Scientist: The target is a Knr4/Smi1-like domain-containing protein from Bacillus: MTEEEFRAAEKSLRASFPKAYKRLLHKKNPAEIGEWIFFPIREQGRLQKTWDDVIRQNSVCREESMPDDMIVIADNGTGDKLCLKKADGVMEETVYLWDHETAGVELYAAAIGELIENEKE

The starting antibody Fv is: VH: EVQLVESGGGLVQPGGSLRLSCAASGFTFSDSDMNWVRQAPGKGLEWVGEILNKYYSYTTHYAESVKGRFTISRDDSKNSLYLQMNSLKTEDTAVYYCAREDEGFRNNRLLNVGFDPWGQGTTVTVSS VL: DIVMTQTPLSLSVTPGQPASISCKSSQSLLDYYGRNRLNWVLQKPGQSPQRLIYEASYRFSGVPDRFSGSGSGTDFTLKISRVEAEDVGVYYCMQQYDEYTFGQGTKLEIK

Backbone model:
């Protein structure tokens, strides 16, 4: 995907992604870390393959109980979500877990880099 | 009741222009991605193009056969979808349907599940 | 550009007998999540198209059990176990892997 495609998602979500998130999705879209599959960045040349993208997951498909300052970035097939916190037009580096059964939010990793290290063997 | 109703079809000469409308009701139109599909007489279905919802800034995509000649637009305040057809050719003769891309949920993942509803269609005839 | 090829283009069936329609794509329709991005659509005489099956094999609500879809990648099949008079119409496969492309259609008639 292109920088313009990332900017389209950032414009819609009204926040910029961390650099580590952009690097991850540039390598593979959608990306995966352990059990977590990241929602894709919509690609103009692959609209149907990237249909289930991060914009849709944070707009029309957003869980009602999801806190307003959380941007959903991944799921693991159970209903649980990984999120980044939006503050002042920026998505912070800390990765949070949203529990679909309790709607609770807890710290999961300090950054995507730590998430990558934690999900290795 | 979820409903789509097309209008604006008619007879037009090659090189002419025509604007189709699609009135939507019974669902949150502004959250929906919308499509145009056509069917030439005695022929199969052909996708014409799409316009995405407000969260995608109404981005459009077109089949190669109509790119540069057709323009899809929408007015969410009127629950209306439009197809502006310019430089019409005889091969554009068809019944034109508007259709909503529907969403489903399987294995804890969202997916598009084809078109529902479809409108009744409006007929465009391009001939001299 | 994904080409969808249906066979046969026309099918005449005695009521109560099975029918089978083949759909082949020019490239794999299997997505990242292992889903086949293939739908089946029916257009009954004088009507707008209606959905039958998504993801190659999953029936929509209200579609009778006699309809079943199978296949993966490039080769897909729609089967009707016992054809009824109400099944008359034109059947289309439609890919949604890269934009949308329909097959040519298969016209089903009753003998």
């Amino acid at each position: 995907m292109t920088e313009e495609e990332f900017r389209a998602a950032e414009k819609s979500l009204r926040a910029s992604f961390p650099k580590a998130y952009k690097r991850l999705l540039h390598k593979k879209n959608p990306a995966e870390i352990g059990e977590w599959i990241f929602f894709p960045i919509r690609e103009q040349g692959r609209l149907q393959k990237t249909w289930d993208d991060v914009i849709r997951q944070n707009s029309v498909c957003r869980e009602e109980s999801m806190p307003d300052d959380m941007i959903v970035i991944a799921d693991n097939g159970t209903g649980d979500k990984l999120c980044l916190k939006k503050a002042d037009g920026v998505m912070e580096e800390t990765v949070y877990l949203w529990d679909h059964e309790t709607a609770g939010v807890e710290l999961y990793a300090a950054a995507i880099g730590e998430l990558i290290e934690n999900e290795k063997e | 009741e979820v409903q789509l109703v097309e209008s604006g079809g008619g007879l037009v000469q090659p090189g002419g222009s025509l604007r189709l409308s699609c009135a939507a009701s019974g669902f949150t139109f502004s959250d929906s991605d919308m499509n145009w599909v056509r069917q030439a007489p005695g022929k199969g279905l052909e996708w014409v193009g799409e316009i995405l919802n407000k969260y995608y800034s109404y981005t459009t995509h077109y089949a190669e056969s109509v790119k540069g000649r057709f323009t899809i637009s929408r007015d969410d305040s009127k629950n209306s979808l439009y197809l502006q057809m310019n430089s019409l050719k005889t091969e554009d003769t068809a019944v034109y349907y508007c259709a909503r891309e529907d969403e489903g949920f399987r294995n804890n993942r969202l997916l598009n599940v084809g078109f529902d509803p479809w409108g009744q269609g409006t007929t465009v005839t391009v001939s001299s | 550009d994904i080409v969808m090829t249906q066979t046969p283009l026309s099918l005449s069936v005695t009521p109560g007998q099975p029918a089978s329609i083949s759909c082949k794509s020019s490239q794999s329709l299997l997505d990242y999540y292992g889903r086949n991005r293939l739908n089946w659509v029916l257009q009954k005489p004088g009507q707008s198209p209606q959905r039958l099956i998504y993801e190659a094999s999953y029936r929509f609500s209200g579609v009778p059990d006699r309809f079943s879809g199978s296949g993966s990648g490039t080769d897909f099949t729609l089967k009707i176990s016992r054809v009824e008079a109400e099944d008359v119409g034109v059947y289309y496969c439609m890919q949604q892997y890269d934009e949308y492309t329909f097959g040519q259609g298969t016209k089903l008639e009753i003998k």

Where do they meet?

Colleague: The antibody covers the target's Trp51 and Arg56 and reaches the loop around Asp75. Antibody residues carry H: or L: and are numbered sequentially along each chain; target residues have no prefix. Every structure and effect here is computed, and none is measured.

Scientist: With the start as the template, what does H:Y56W/H:R109K do?

Colleague: Predicted binding is much weaker. In the template, H:Tyr56 hydrogen-bonds to Asp53 and the Arg56 backbone, while H:Arg109 in CDR-H3 forms a salt bridge with Asp75. The variant has no reliable pose, but keeping a ring and a positive charge is apparently insufficient.

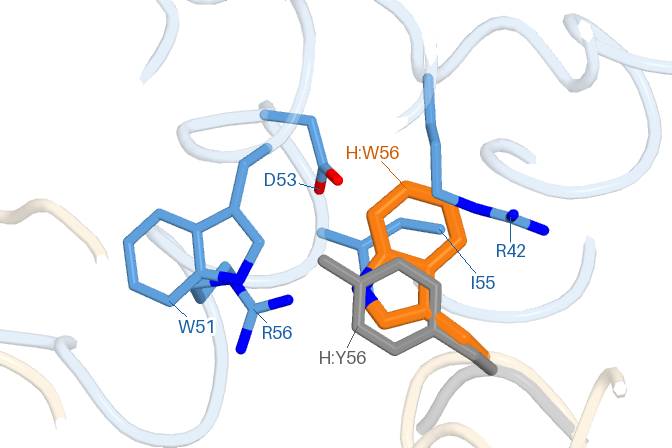
H:Y56W laid onto the template's pose near Asp53 and Arg56, with the old side chain gray, the new orange and target residues blue. The close-ups each come from a single predicted structure, whose polar contacts are dashed; some don't hold up in repeat predictions, and the text doesn't count them.

Scientist: And H:D31F/H:R109V?

Colleague: The calculation strongly disfavors it and cannot place it confidently. H:Asp31 in CDR-H1 originally rests against Val60. Valine cannot replace the Asp75 salt bridge, though the bulky phenylalanine may also contribute.

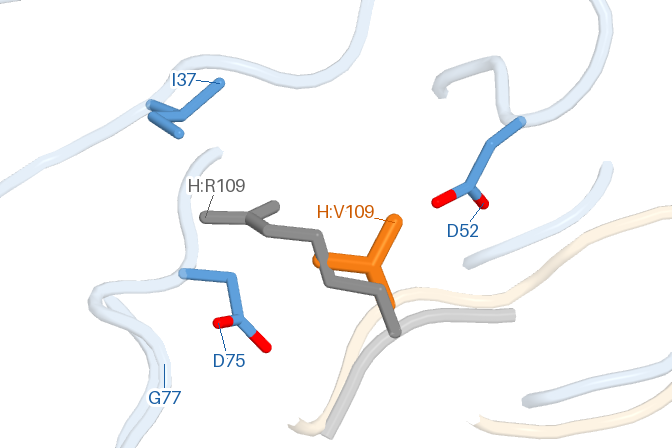
H:R109V beside Ile37 and Asp75.

Scientist: What about H:N112W/L:R37S?

Colleague: The predicted effect is negative. H:Asn112 hydrogen-bonds to Gln48 and lies against Trp51, whereas L:Arg37 has no steady target contact. Tryptophan may crowd that space, but the new geometry is uncertain.

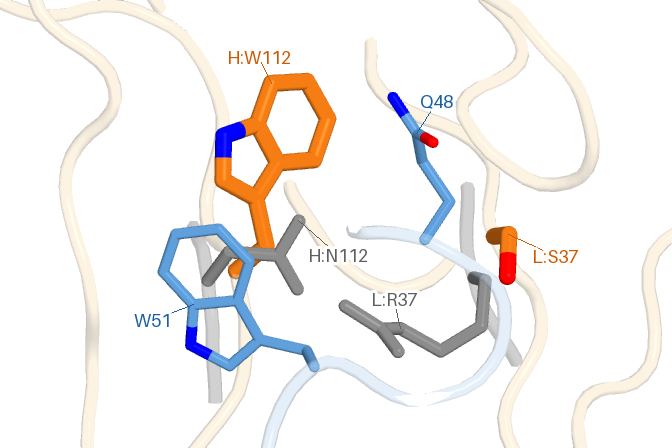
H:N112W/L:R37S with Gln48 and Trp51.

Scientist: How does H:R109T/H:L110I fare?

Colleague: It is predicted to bind far more weakly, with no dependable pose. Threonine lacks the charge to pair with Asp75, and isoleucine's branching near the backbone could disturb the fit of H:Leu110 against Trp51, Arg56 and Cys61.

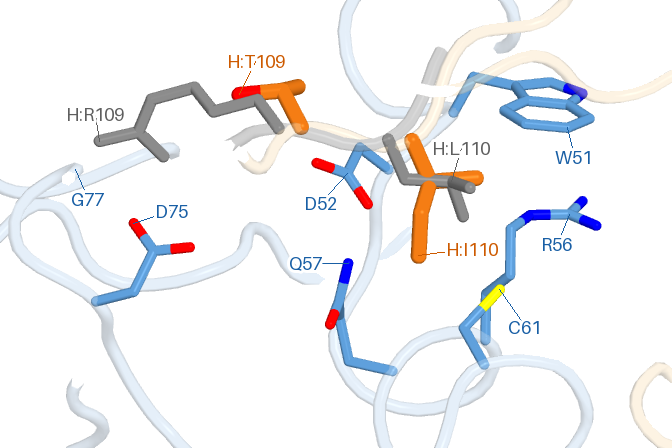
H:R109T/H:L110I near Trp51, Arg56, Cys61 and Asp75.

Scientist: And H:E50D/L:Q96R/L:Y97K?

Colleague: Predicted binding is weaker. H:Glu50 and L:Gln96 only graze the target, but L:Tyr97 in CDR-L3 packs against Lys49 and hydrogen-bonds to it. Added positive charges might repel that lysine, although the pose is unresolved.

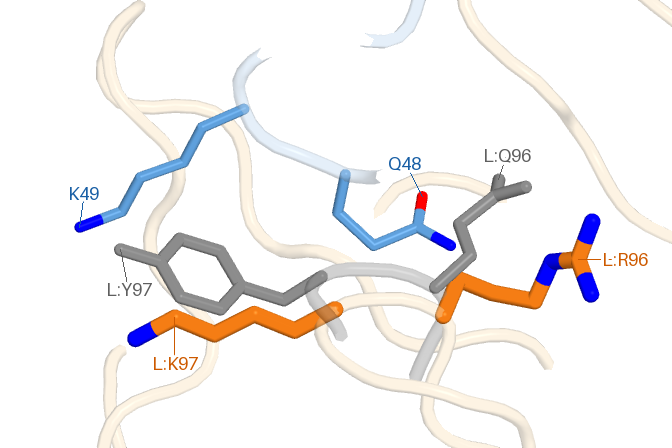
L:Q96R/L:Y97K beside Gln48 and Lys49.

Scientist: What happens with H:Y55N/H:R109I?

Colleague: The modelled interaction gets much weaker, and no clear pose emerges. H:Tyr55 in CDR-H2 covers Ser59 and Val60 and makes a backbone hydrogen bond with Ser12. Asparagine offers less packing surface, while isoleucine removes the charge facing Asp75; either could matter.

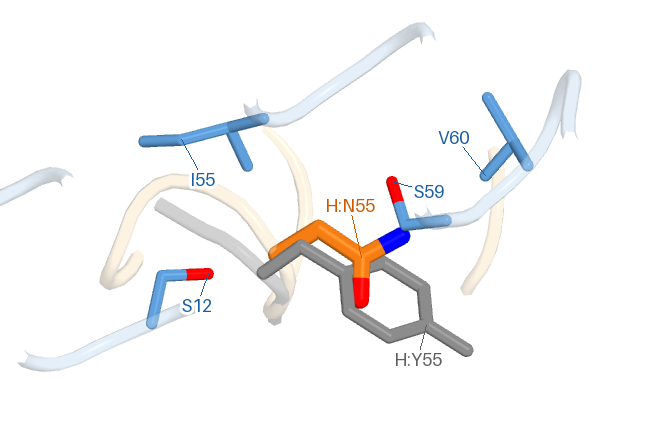
H:Y55N laid onto the template's pose near Ser12, Ser59 and Val60.

Scientist: What about H:Y56H/L:Q96L/L:E99G?

Colleague: Predicted binding is much stronger, and this becomes the template. H:His56 keeps the Asp53 hydrogen bond and packing against Ile55 and Arg56, but loses the Arg42 contact and the backbone bond. H:Arg109 also leaves Ile37. Both CDR-L3 positions merely brush Gln48 before and after, so the contacts do not explain the gain, and no single mutation can be credited.

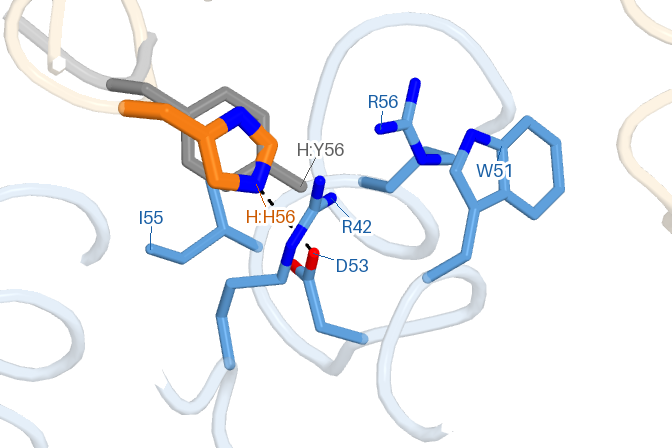
H:Y56H among Arg42, Asp53, Ile55 and Arg56.

Scientist: And H:Y55R/H:R109Y/L:Y97F?

Colleague: The predicted effect is strongly negative, with no trustworthy pose. The variant removes the ring over Val60, the charge paired with Asp75 and a hydroxyl near Lys49. Their costs cannot be separated.

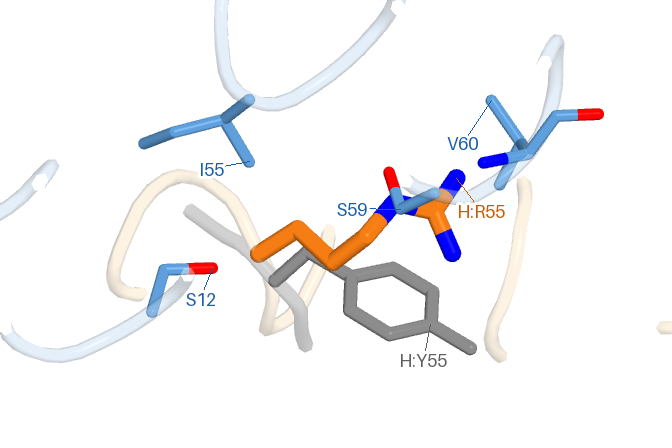
H:Y55R laid onto the template's pose near Ser12, Ser59 and Val60.

Scientist: How does H:D33Y/H:L111W/L:Y33R fare?

Colleague: The calculation disfavors it. H:Tyr33 trades a salt bridge with Arg56 for packing, and H:Trp111 hardly reaches Trp51, like the leucine before it. L:Arg33 stays against Ile37 and gains bridges to Asp52 and Asp75, with others forming elsewhere. Extra ion pairs may not repay the lost one or the cost of stripping water from charges.

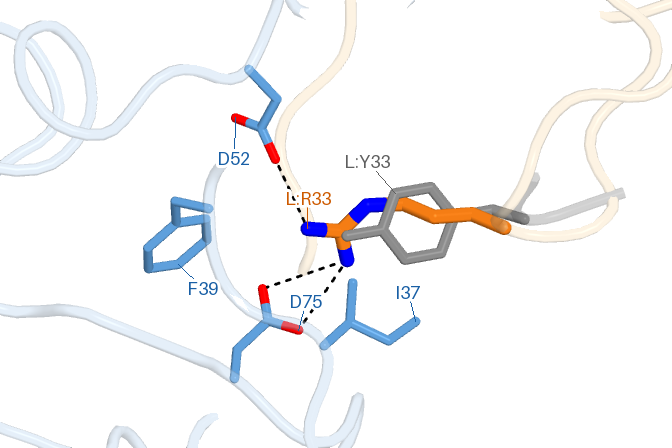
L:Y33R near Ile37, Asp52 and Asp75.

Scientist: What does H:L52M/H:E103M do?

Colleague: It is predicted to bind more tightly and becomes the template. H:Met52 packs against Arg42, which leucine scarcely reaches, and H:Glu50 gains a salt bridge to that arginine. In CDR-H3, H:Met103 gives up glutamate's bridge to Arg56, keeps Trp51 and adds Cys61. A flexible nonpolar side chain plausibly suits that patch, though either mutation could be responsible.

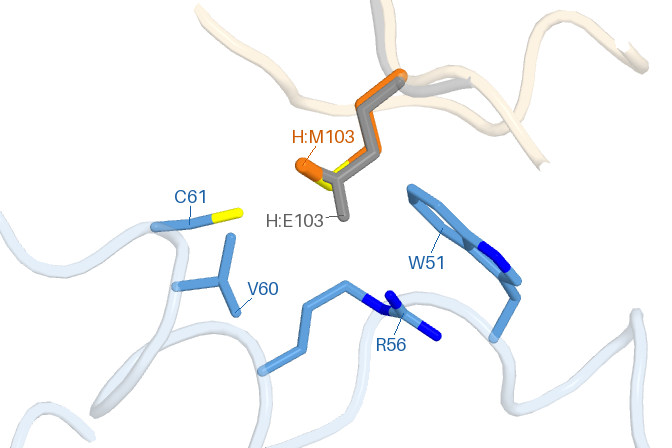
H:E103M among Trp51, Arg56, Val60 and Cys61.

Scientist: And H:N108Q/L:Y100S?

Colleague: The modelled interaction gets weaker. H:Gln108 still lies along Gly77, Thr78 and Gly79 but loses asparagine's hydrogen bond to the Gly77 backbone. L:Ser100 loses tyrosine's bond to Gln48. Both bonds probably depend on side-chain length, and contacts gained elsewhere do not compensate.

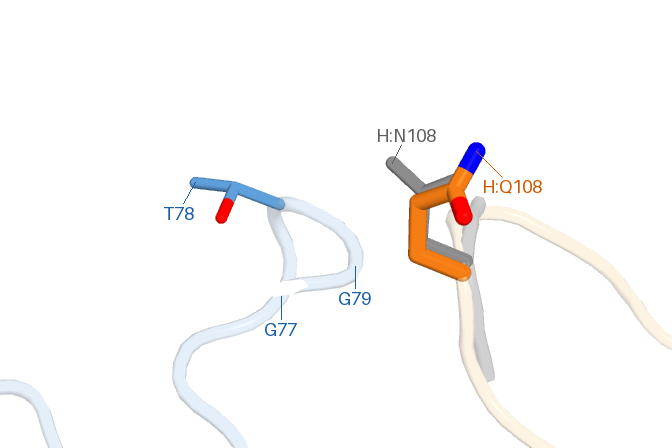
H:N108Q along Gly77, Thr78 and Gly79.

Scientist: What about H:R109L/L:L96Y?

Colleague: Predicted binding is weaker. H:Leu109 loses the Asp75 salt bridge, and neighboring H:Asn108 shifts its hydrogen bond from the backbone of Gly77 to that of Thr78. L:Tyr96, like leucine, only skims Gln48, so the lost bridge is the likelier cause.

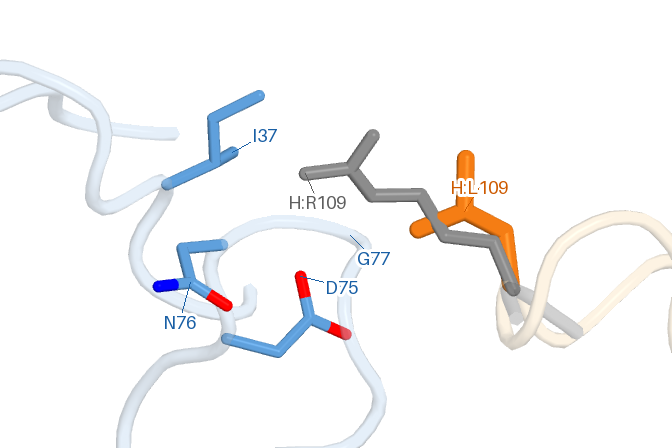
H:R109L near Asp75, Asn76 and Gly77.

Scientist: What happens with H:M52N/H:H56Y?

Colleague: The calculation favors it, making it the template. H:Asn52 replaces packing against Arg42 with a hydrogen bond. The restored H:Tyr56 keeps Asp53 and regains both the Arg42 contact and the Arg56 backbone bond. Elsewhere, H:Met103 reaches Val60 and L:Tyr33 bonds to Asp52. The richer polar network may explain the gain, but neither mutation is isolated.

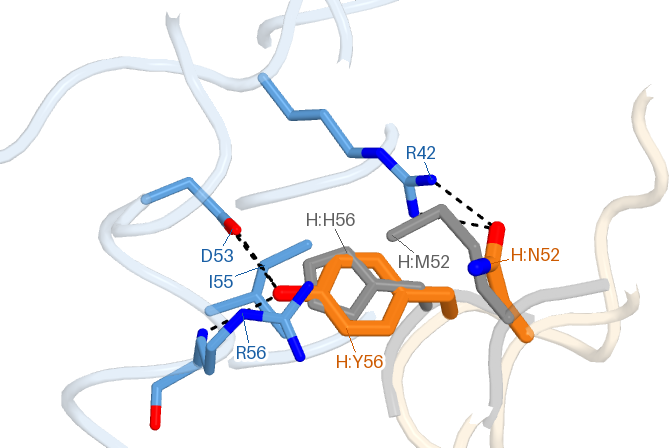
H:M52N/H:H56Y beside Arg42, Asp53 and Arg56.

Scientist: And H:L110D/L:Y100G?

Colleague: It is predicted to bind much more weakly. H:Asp110 keeps Cys61 and bonds to Gln57, but loses leucine's packing against Trp51 and Arg56 and sits near Asp52, which probably repels it. L:Gly100 loses the Gln48 bond, and the salt bridge and hydrogen bond to Arg42 also disappear.

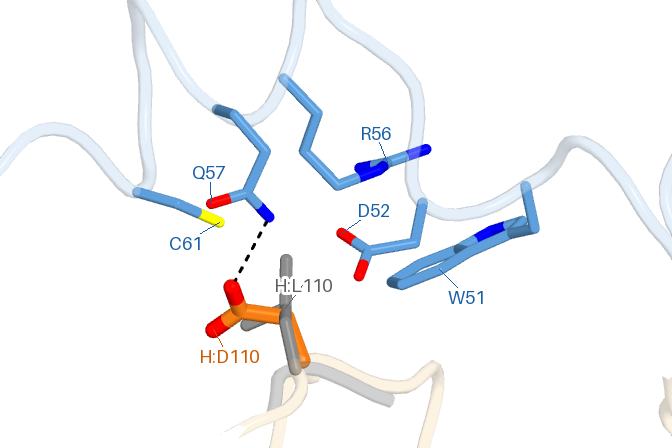
H:L110D among Trp51, Asp52, Gln57 and Cys61.

Scientist: How does H:D31G/H:E50L fare?

Colleague: Predicted binding is about unchanged, so the template stays. H:Gly31 largely lets go of Val60 and H:Leu50 loses the Arg42 salt bridge, while L:Asp98 gains contact with Lys49. The lost contacts seem dispensable or offset.

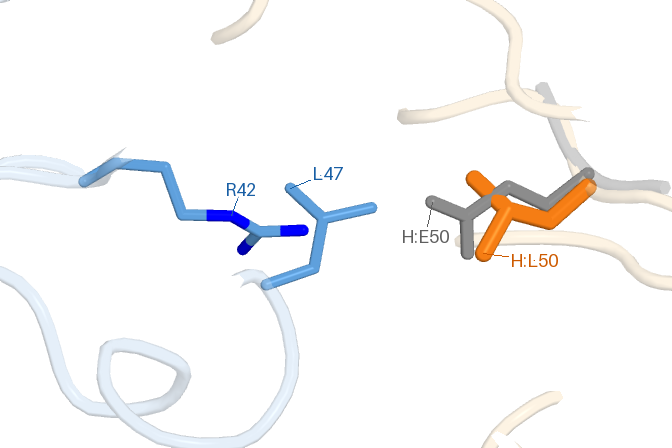
H:E50L near Arg42 and Leu47.

Scientist: What does H:E101D/H:L111V/H:N112D do?

Colleague: The predicted effect is negative. The shorter H:Asp101 loses glutamate's hydrogen bond and packing with Trp51. H:Asp112 stays against Trp51 but no longer bonds to Gln48, and H:Val111 remains peripheral. Reach and hydrogen-bond donation may both matter in this stretch of CDR-H3.

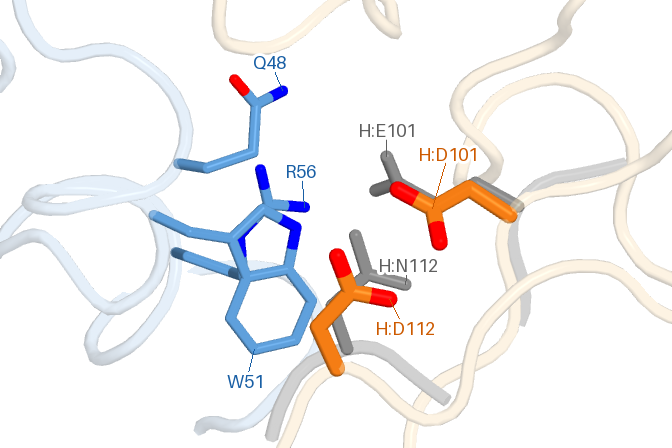
H:E101D/H:N112D near Gln48, Trp51 and Arg56.

Scientist: Which design ranks highest overall?

Colleague: The one carrying H:L52N/H:E103M/L:Q96L/L:E99G, predicted to bind much more tightly than the start: VH: EVQLVESGGGLVQPGGSLRLSCAASGFTFSDSDMNWVRQAPGKGLEWVGEINNKYYSYTTHYAESVKGRFTISRDDSKNSLYLQMNSLKTEDTAVYYCAREDMGFRNNRLLNVGFDPWGQGTTVTVSS VL: DIVMTQTPLSLSVTPGQPASISCKSSQSLLDYYGRNRLNWVLQKPGQSPQRLIYEASYRFSGVPDRFSGSGSGTDFTLKISRVEAEDVGVYYCMQLYDGYTFGQGTKLEIK

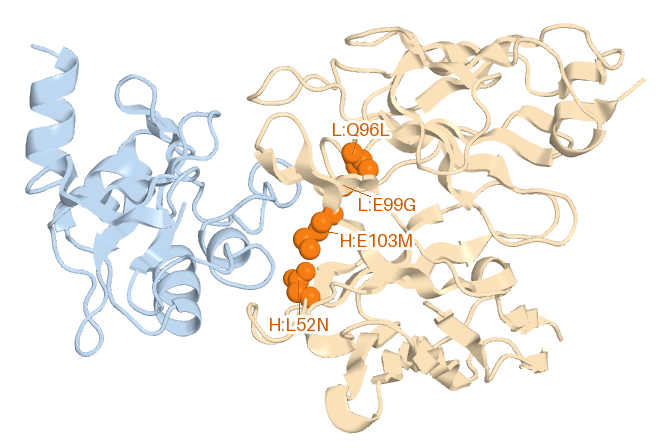
The whole final complex, with the target pale blue, the binder pale orange and side chains that differ from the start as orange spheres.

Scientist: So what does this target want from a binder?

Colleague: The predictions favor nonpolar side chains, H:Met103 and H:Leu110, against Trp51 and Cys61, surrounded by polar partners of suitable length. These include H:Arg109 for Asp75, H:Asp33 for Arg56, H:Tyr56 for Asp53, H:Asn52 for Arg42, H:Glu101 for Trp51, H:Asn108 for the Gly77 backbone, and H:Asn112 and L:Tyr100 for Gln48. L:Leu96 and L:Gly99 accompany a large predicted gain without a clear contact explanation, while H:Asp31 and H:Glu50 appear replaceable.

The calculation disfavors every variant that replaces H:Arg109, even with lysine, as well as those that put an acid beside Asp52 or shrink L:Tyr100. Extra salt bridges alone do not ensure a predicted gain. Because every variant combines mutations, these preferences for individual positions remain inferences.